# Fitting a minibinder to an ester cyclase

A proline, flanked in its loop by a glutamine and an aspartate, marks one end of this site on an ester cyclase from Micromonosporaceae. Methionines and isoleucines form a hydrophobic patch farther along. The binder is a helical miniprotein of 67 residues.

Target sequence: MPRMEFAAPVRVRSDTICGAKSFLRGARIMSVKDMEKLDDVGMKAWDDHDLEAWAAIFADKFEWRDDTQPDPLRTKDEAKKYMQAWMTAFPDMRVKTVNRVVTDDAVGAEIEFSGTNSGPMDMGGQRIPPTNKKVKAHATYFTKAKDGKIVEFHSHPNIAELMGQLGISGS

Starting binder: NKKEKKKKIKQLKKDIKNVKANLKKLRKALKRAKKQGNKERAARLEMLIKHSKIFLKYFKRKLKKVQ

Co-folded model of the target and the binder:
Amino acid sequence: MPRMEFAAPVRVRSDTICGAKSFLRGARIMSVKDMEKLDDVGMKAWDDHDLEAWAAIFADKFEWRDDTQPDPLRTKDEAKKYMQAWMTAFPDMRVKTVNRVVTDDAVGAEIEFSGTNSGPMDMGGQRIPPTNKKVKAHATYFTKAKDGKIVEFHSHPNIAELMGQLGISGS
Amino acid sequence: NKKEKKKKIKQLKKDIKNVKANLKKLRKALKRAKKQGNKERAARLEMLIKHSKIFLKYFKRKLKKVQ
């Protein structure tokens, strides 16, 4: 049983009558399981370095706020370029979920990303040459979905942790 | 060897120049964000400025070590 009641749908039928689908005509109603699947697709896309699979789970109109970007990302091309920048810096990057909380329209998650900085990084418009250091660092994010697609994504990579492991910060 | 050392020094000096230029752009953008009351953008720009100062120190340290 989900933690939240479904919103009053456009159809009278519910799980007590139909028992089959949470979809209703004219609107898509997500379940916790649907949100878990959406999040799984997104994190698998990062783990597989699959730009198109990542872009495909965003709505046509969305906002992605990331701590490393001064302005929100709003297009699928921008989302692919952001992901590509990470893949360029860490061609062997792996991503796994450490913890998450899921509702019928949102995810809050902690992930671990690991890899070797064998390519250049762009951070805040600054090119950083490859350090060839291995990292195992963390990020958090918040996802909001509507109609089975991401409409809001907030990401918080732990840049201090990353720069420490790269030997950029500290002495 | 001397050839690799000279190449590294030239690149590090270029990196320092680029970081200084980026800091100037970020400080200008921060001033505008504060004037516009855009607190969220201002906070992100302050973070980016903090990171760029770390990069500047990093490149300066590497240059000193190579010289």

Every structure here is modelled, and every verdict on binding is a prediction drawn from the modelled interface, not a measurement. Each round makes two replacements in the reference, the best design so far. Residues named with numbers below 65 belong to the binder, and the rest to the target.

## The second helix and its neighbours

Problem: What follows from R to N at position 41 and Y to L at position 58? In the second helix, R41 forms a salt bridge with target D71, and Y58 rests against I168.

Solution: Predicted binding is much weaker, and the starting design remains the reference. The variant cannot be placed reliably. Losing a charge pair and an aromatic ring together may loosen both ends of the interface.

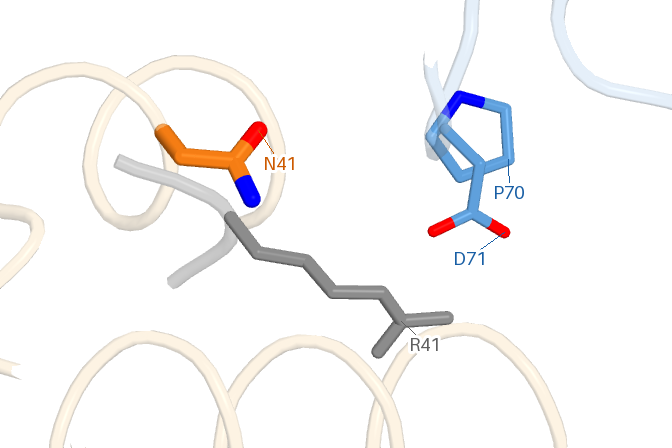
R to N at position 41 near P70 and D71, with the old side chain gray, the new one orange and target residues blue. Only one of the repeated predictions is pictured each time, with dashes for its possible hydrogen bonds; some don't hold up in repeat predictions, and the text doesn't count them.

Problem: How do F to N at position 55 and Y to W at position 58 fare? F55 sits among target M123, Q126, I128, M163 and I168, the last of which Y58 also touches.

Solution: The pair ranks far worse and yields no dependable structure. A small polar amide probably suits this greasy patch poorly, though the bulkier tryptophan may share the blame.

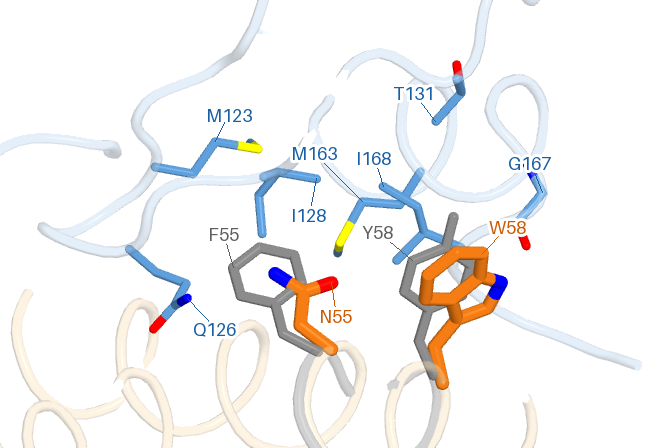
F to N at position 55 and Y to W at position 58, laid onto the earlier pose near M123, I128, M163 and I168.

Problem: What about V to L at position 19 with F to H at position 59? V19, in the first helix, touches target Q126, while F59 lies against I128 and P129.

Solution: Predicted affinity decreases sharply, and the binder's placement is uncertain. Histidine may be too polar for that surface, or leucine too large beside Q126.

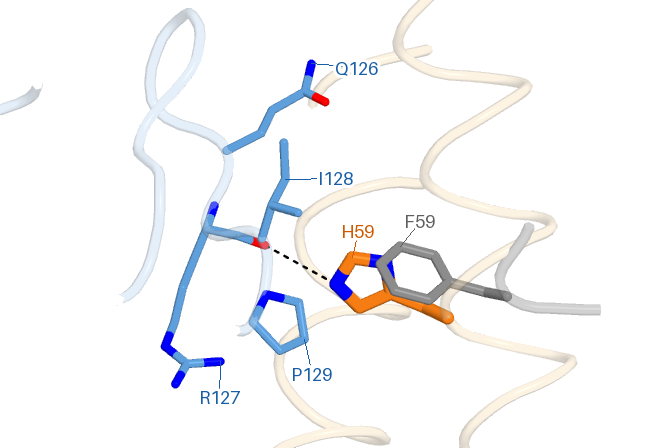
F to H at position 59, beside target residues Q126 to P129.

Problem: What comes of Q to E at position 11 and S to N at position 52? Neither original residue keeps a steady contact with the target.

Solution: The pair is predicted to strengthen binding and becomes the reference. N52 hydrogen bonds to the backbone of target G124, F59 gains contact with Q126, and E11 makes no lasting contact. Asparagine's longer reach may help, but its effect is not isolated.

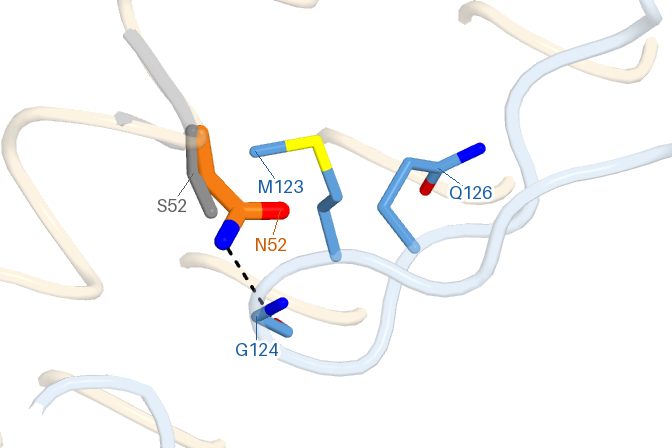
S to N at position 52, near target M123, G124 and Q126.

Problem: Where do H to N at position 51 and F to T at position 59 lead? H51 leans on target I159 and M163, and F59 on Q126, I128 and P129.

Solution: This design ranks far worse, with no trustworthy model of the complex. Both rings give way to smaller polar groups, which probably cover the hydrophobic surface less well.

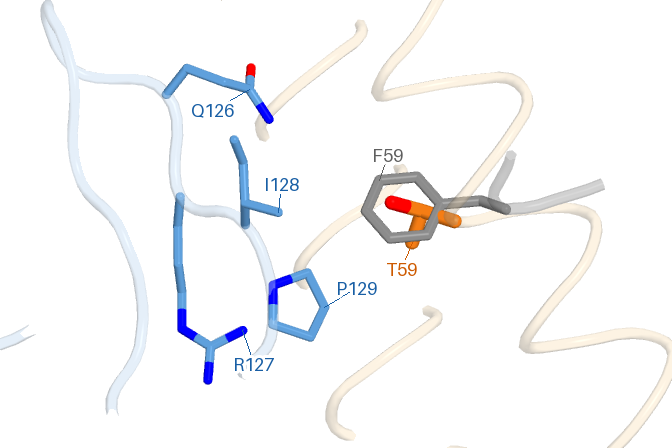
F to T at position 59, beside target residues Q126 to P129.

## Around the target's R65

Problem: What is the effect of E to Q at position 40 and M to I at position 47? E40 forms a salt bridge with target R65, and M47 grazes D67.

Solution: Predicted binding is about the same, so the reference stays. Q40 only brushes R65, and I47 has no steady partner. The salt bridge seems dispensable, perhaps because water competes for charges at the rim.

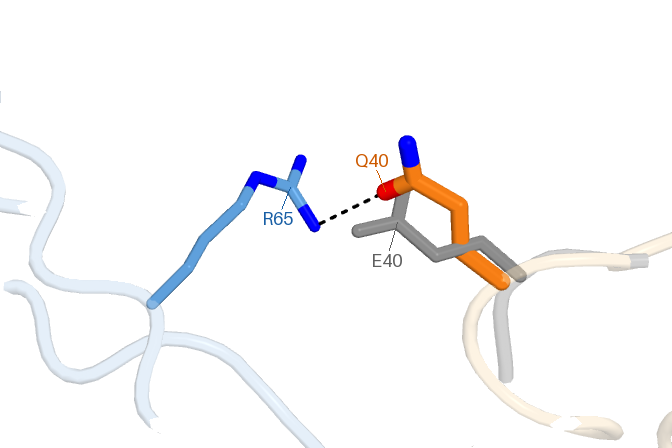
E to Q at position 40, next to target R65.

Problem: And E to D at position 40, together with Y to I at position 58? E40 pairs with target R65, and Y58 touches I168.

Solution: The combination is computed to be strongly unfavorable. D40 loses R65, while I58 still meets I168. Contacts shift along the helix: L48 trades T68 for M123, I54 leaves M163, and N52 loses its hydrogen bond. Since Q40 also gives up the salt bridge without evident cost, the missing tyrosine ring is the likelier cause.

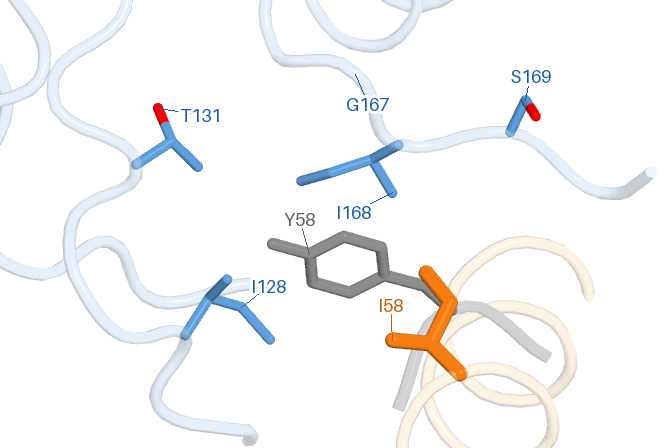
Y to I at position 58, near target I128, T131, G167 and I168.

## The glycine loop and the interface edges

Problem: What happens with V to A at position 19 and N to R at position 38? V19 touches target Q126 and hydrogen bonds to it through the binder's backbone. N38, in a loop, has no steady partner.

Solution: Predicted affinity increases, and this becomes the reference. A19 keeps the backbone bond, R38 forms a salt bridge with D71, and N22 gains contact with G125. The smaller alanine may let the first helix settle against the target's glycine loop, and the new charge pair may also contribute.

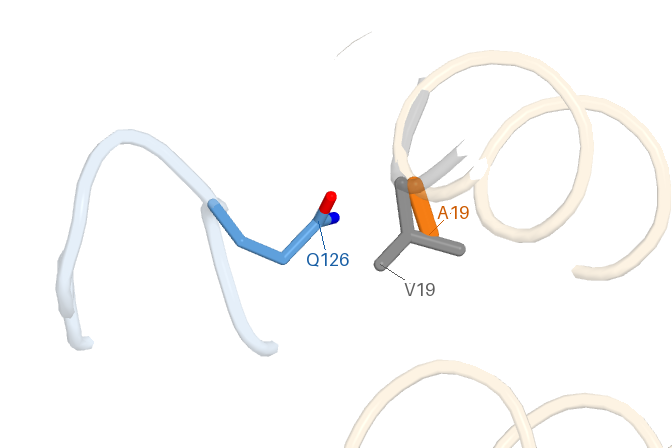
V to A at position 19, beside target Q126.

Problem: How do N to T at position 22 and N to S at position 52 compare? N22 hydrogen bonds to the backbone of target G124 and touches G125. In this reference, N52 only skims M123, G124 and Q126.

Solution: The pair ranks worse. T22 makes only glancing contact with the loop, and S52 has no steady contact. Glycines leave their backbone accessible, and these shorter side chains probably reach it less easily than an amide does.

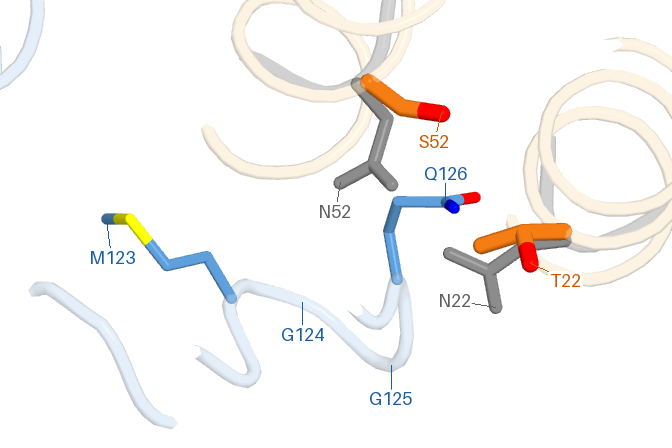
N to T at position 22 and N to S at position 52, along target residues M123 to Q126.

Problem: What results from E to W at position 40 and N to A at position 52? E40 pairs with target R65, and N52 lightly touches the glycine loop.

Solution: Predicted affinity is essentially unchanged, and the reference stands. W40 lies against R65, as aromatic rings often do with arginine, while A52 loses contact. N52 thus appears optional here, which points toward position 22 as the source of the previous round's loss.

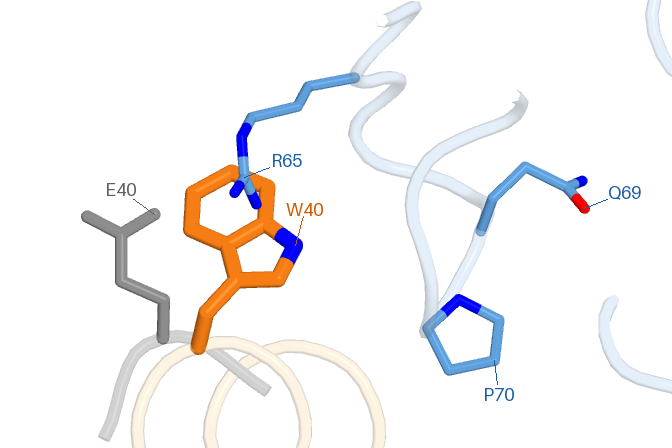
E to W at position 40, near target R65, Q69 and P70.

Problem: What do A to D at position 19 and R to L at position 61 bring? The backbone of A19 bonds to target Q126. R61 hydrogen bonds to the backbone of I168 and touches S171.

Solution: They are predicted to weaken binding greatly. D19 keeps the backbone bond and presses against Q126, while L61 loses hold of the target. New contacts, D15 with R127 and K57 with G170, do not compensate. A charge in the close quarters of position 19 may be costly, though the leucine could also matter.

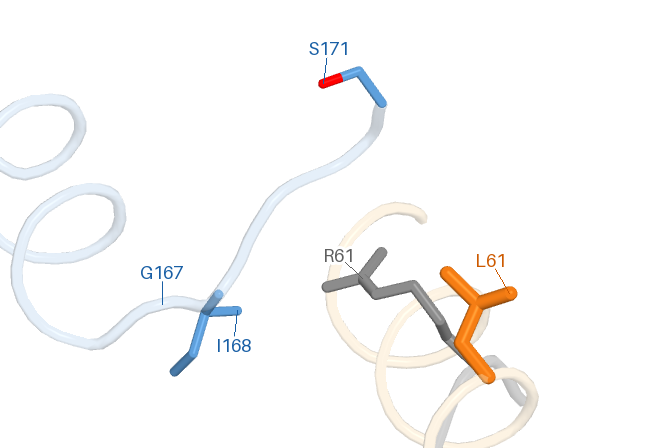
R to L at position 61, near target G167, I168 and S171.

Problem: What about L to K at position 26 with R to K at position 38? L26 grazes target G124, and R38 pairs with D71.

Solution: The design ranks about level and is not kept. K26 bonds to the G124 backbone, while N22 leaves G124 and G125 for a hydrogen bond to Q126. K38 loses the salt bridge. Either gains and losses cancel, or that bridge adds little.

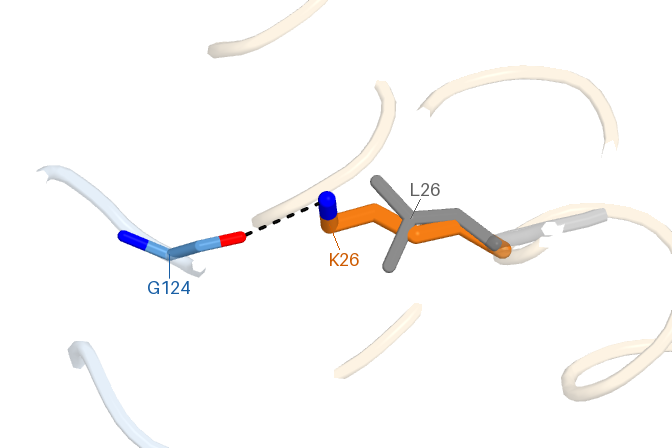
L to K at position 26, beside target G124.

Problem: How does the binder respond to D to P at position 15 and N to K at position 52? D15 brushes target Q126 and P129, and N52 skims the glycine loop.

Solution: Predicted binding is far weaker, and no reliable arrangement emerges. Proline lacks the backbone hydrogen a helix needs and may distort the first helix. A long, charged lysine could also crowd the loop.

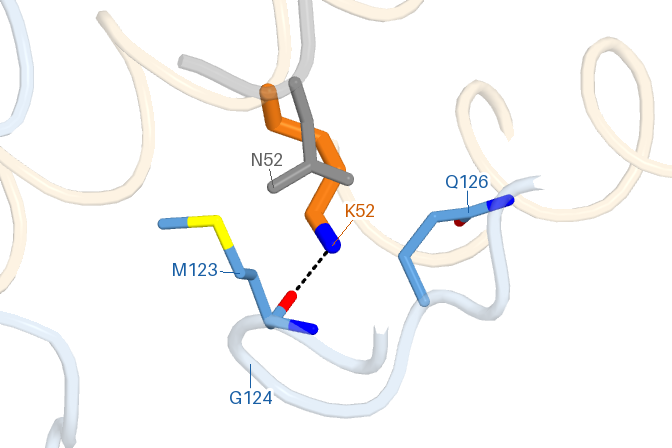
N to K at position 52, near target M123, G124 and Q126.

Problem: What follows from M to Y at position 47 and R to Q at position 61? M47 has no steady contact, while R61 engages the target's I168 backbone and S171.

Solution: Predicted affinity holds roughly steady, leaving the reference in place. Y47 reaches D67 and I159, H51 touches M123, and N52 bonds to the M123 backbone. Q61 loses contact. Unless these gains mask a cost, R61 is expendable, which casts more suspicion on the earlier D19.

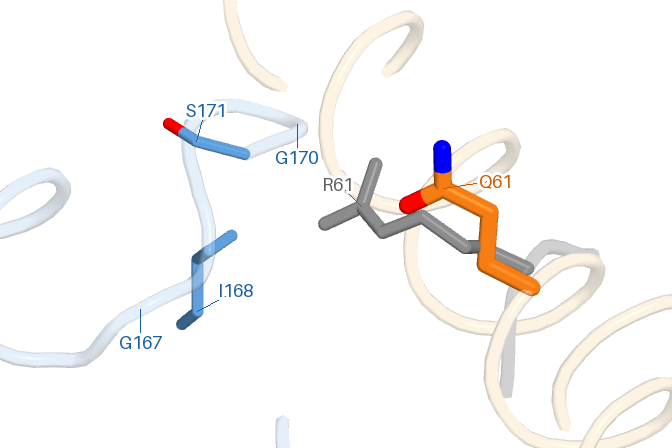
R to Q at position 61, near target G167, I168, G170 and S171.

## The proline loop and the hydrophobic patch

Problem: What comes of R to F at position 41 and L to P at position 48? R41 pairs with target D71, and L48 touches T68, P70 and G124.

Solution: The pair is computed to be highly unfavorable. F41 and P48 both meet P70, but their other contacts vanish, and N22 moves its hydrogen bond from G124 to G125. Proline probably disturbs the middle of the helix, on top of the lost salt bridge.

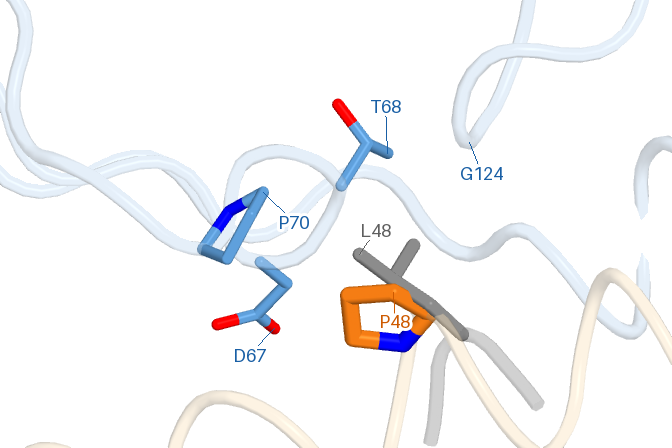
L to P at position 48, near target D67, T68, P70 and G124.

Problem: How do D to N at position 15 and L to K at position 45 fare? D15 lightly touches target Q126 and P129, and L45 rests on P70.

Solution: Predicted affinity decreases steeply. K45 bonds to the P70 backbone and pairs with D71, while N15 remains peripheral. N18 engages G125 and Q126, but A19 loses its backbone bond and N22 its contact with G125. The new polar contacts may not repay the loss of nonpolar cover over the proline ring.

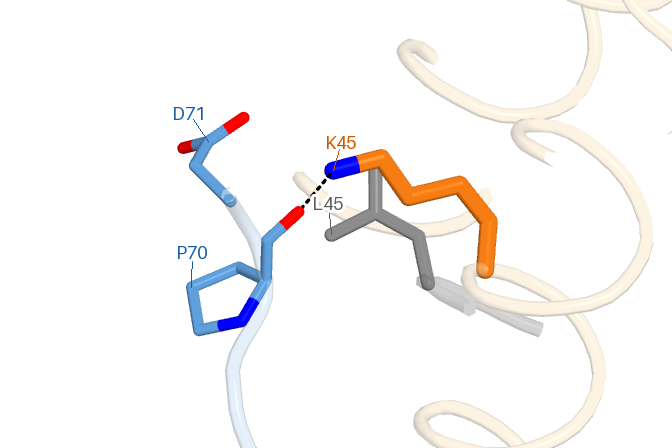
L to K at position 45, beside target P70 and D71.

Problem: What is the effect of R to D at position 41 and F to W at position 59? R41 pairs with target D71, and F59 touches Q126, I128 and P129.

Solution: This variant ranks far worse. D41 pairs with R65 instead, and W59 keeps I128 and P129 but loses Q126. Both I54 and R61 lose contacts with I168. An acid near D71 may be unwelcome, or the larger ring may displace the helix.

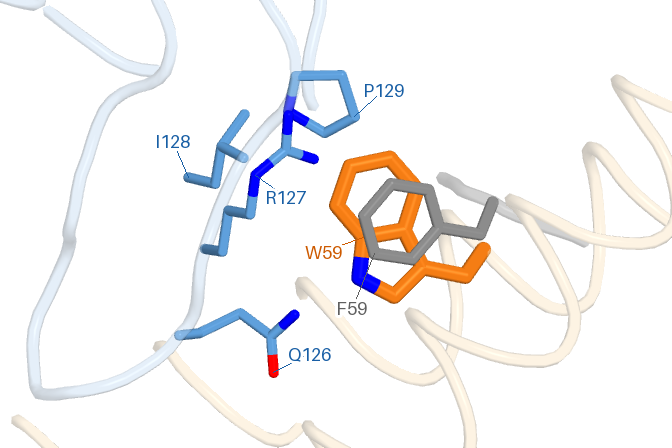
F to W at position 59, beside target residues Q126 to P129.

Problem: Where do D to L at position 15 and F to L at position 55 lead? D15 grazes target Q126 and P129, while F55 sits among M123, Q126, I128, M163 and I168.

Solution: Predicted binding is stronger, and this becomes the reference. L15 rests against P129, and L55 keeps all of phenylalanine's partners. H51 gains M123 and N52 bonds to its backbone, although F59 loses I128. Leucine may cover the proline better at 15 and fit more easily at 55, but their contributions cannot be separated.

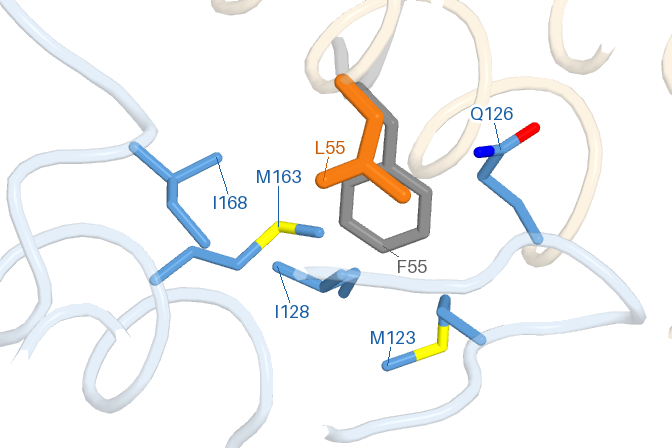
F to L at position 55, among target M123, Q126, I128, M163 and I168.

## The whole interface

The best design carries E11, L15, A19, R38, N52 and L55. It ranks far better than the start, and its interface is predicted with confidence.

Final binder: NKKEKKKKIKELKKLIKNAKANLKKLRKALKRAKKQGRKERAARLEMLIKHNKILLKYFKRKLKKVQ

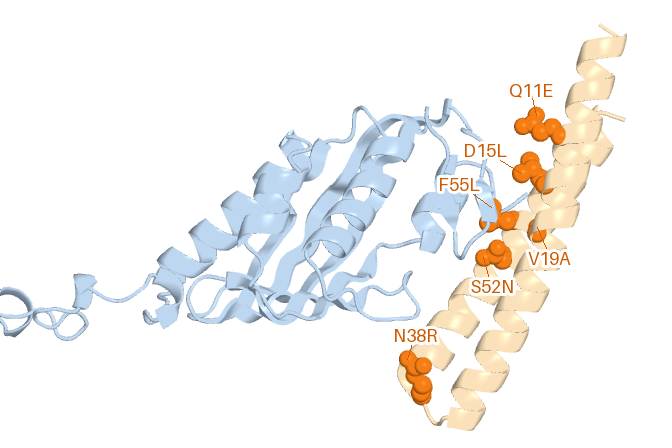
The final complex, with the target pale blue, the binder pale orange and side chains that differ from the start as orange spheres.

Because replacements come in pairs, preferences at single positions remain inferences. The predictions favor a nonpolar face on the binder's second helix. Leucine at 55 fills the target's methionine and isoleucine patch, flanked by H51, I54, Y58 and F59. Every variant that alters Y58 or F59 ranks far worse, even with tryptophan.

The target's prolines appear to prefer leucine: binder positions 45 and 48 over P70, and 15 over P129. Near D71, the predictions favor keeping arginine at 41. Along the glycine loop, they favor a small residue at 19 and an amide at 22 that can reach the backbone. Positions 40, 47 and 61 allow some variation, and 52 accepts alanine as well as asparagine.

The predictions argue against proline within the helices, small polar groups on the hydrophobic patch, and charges at 19 or 45, even when those charges bring new contacts.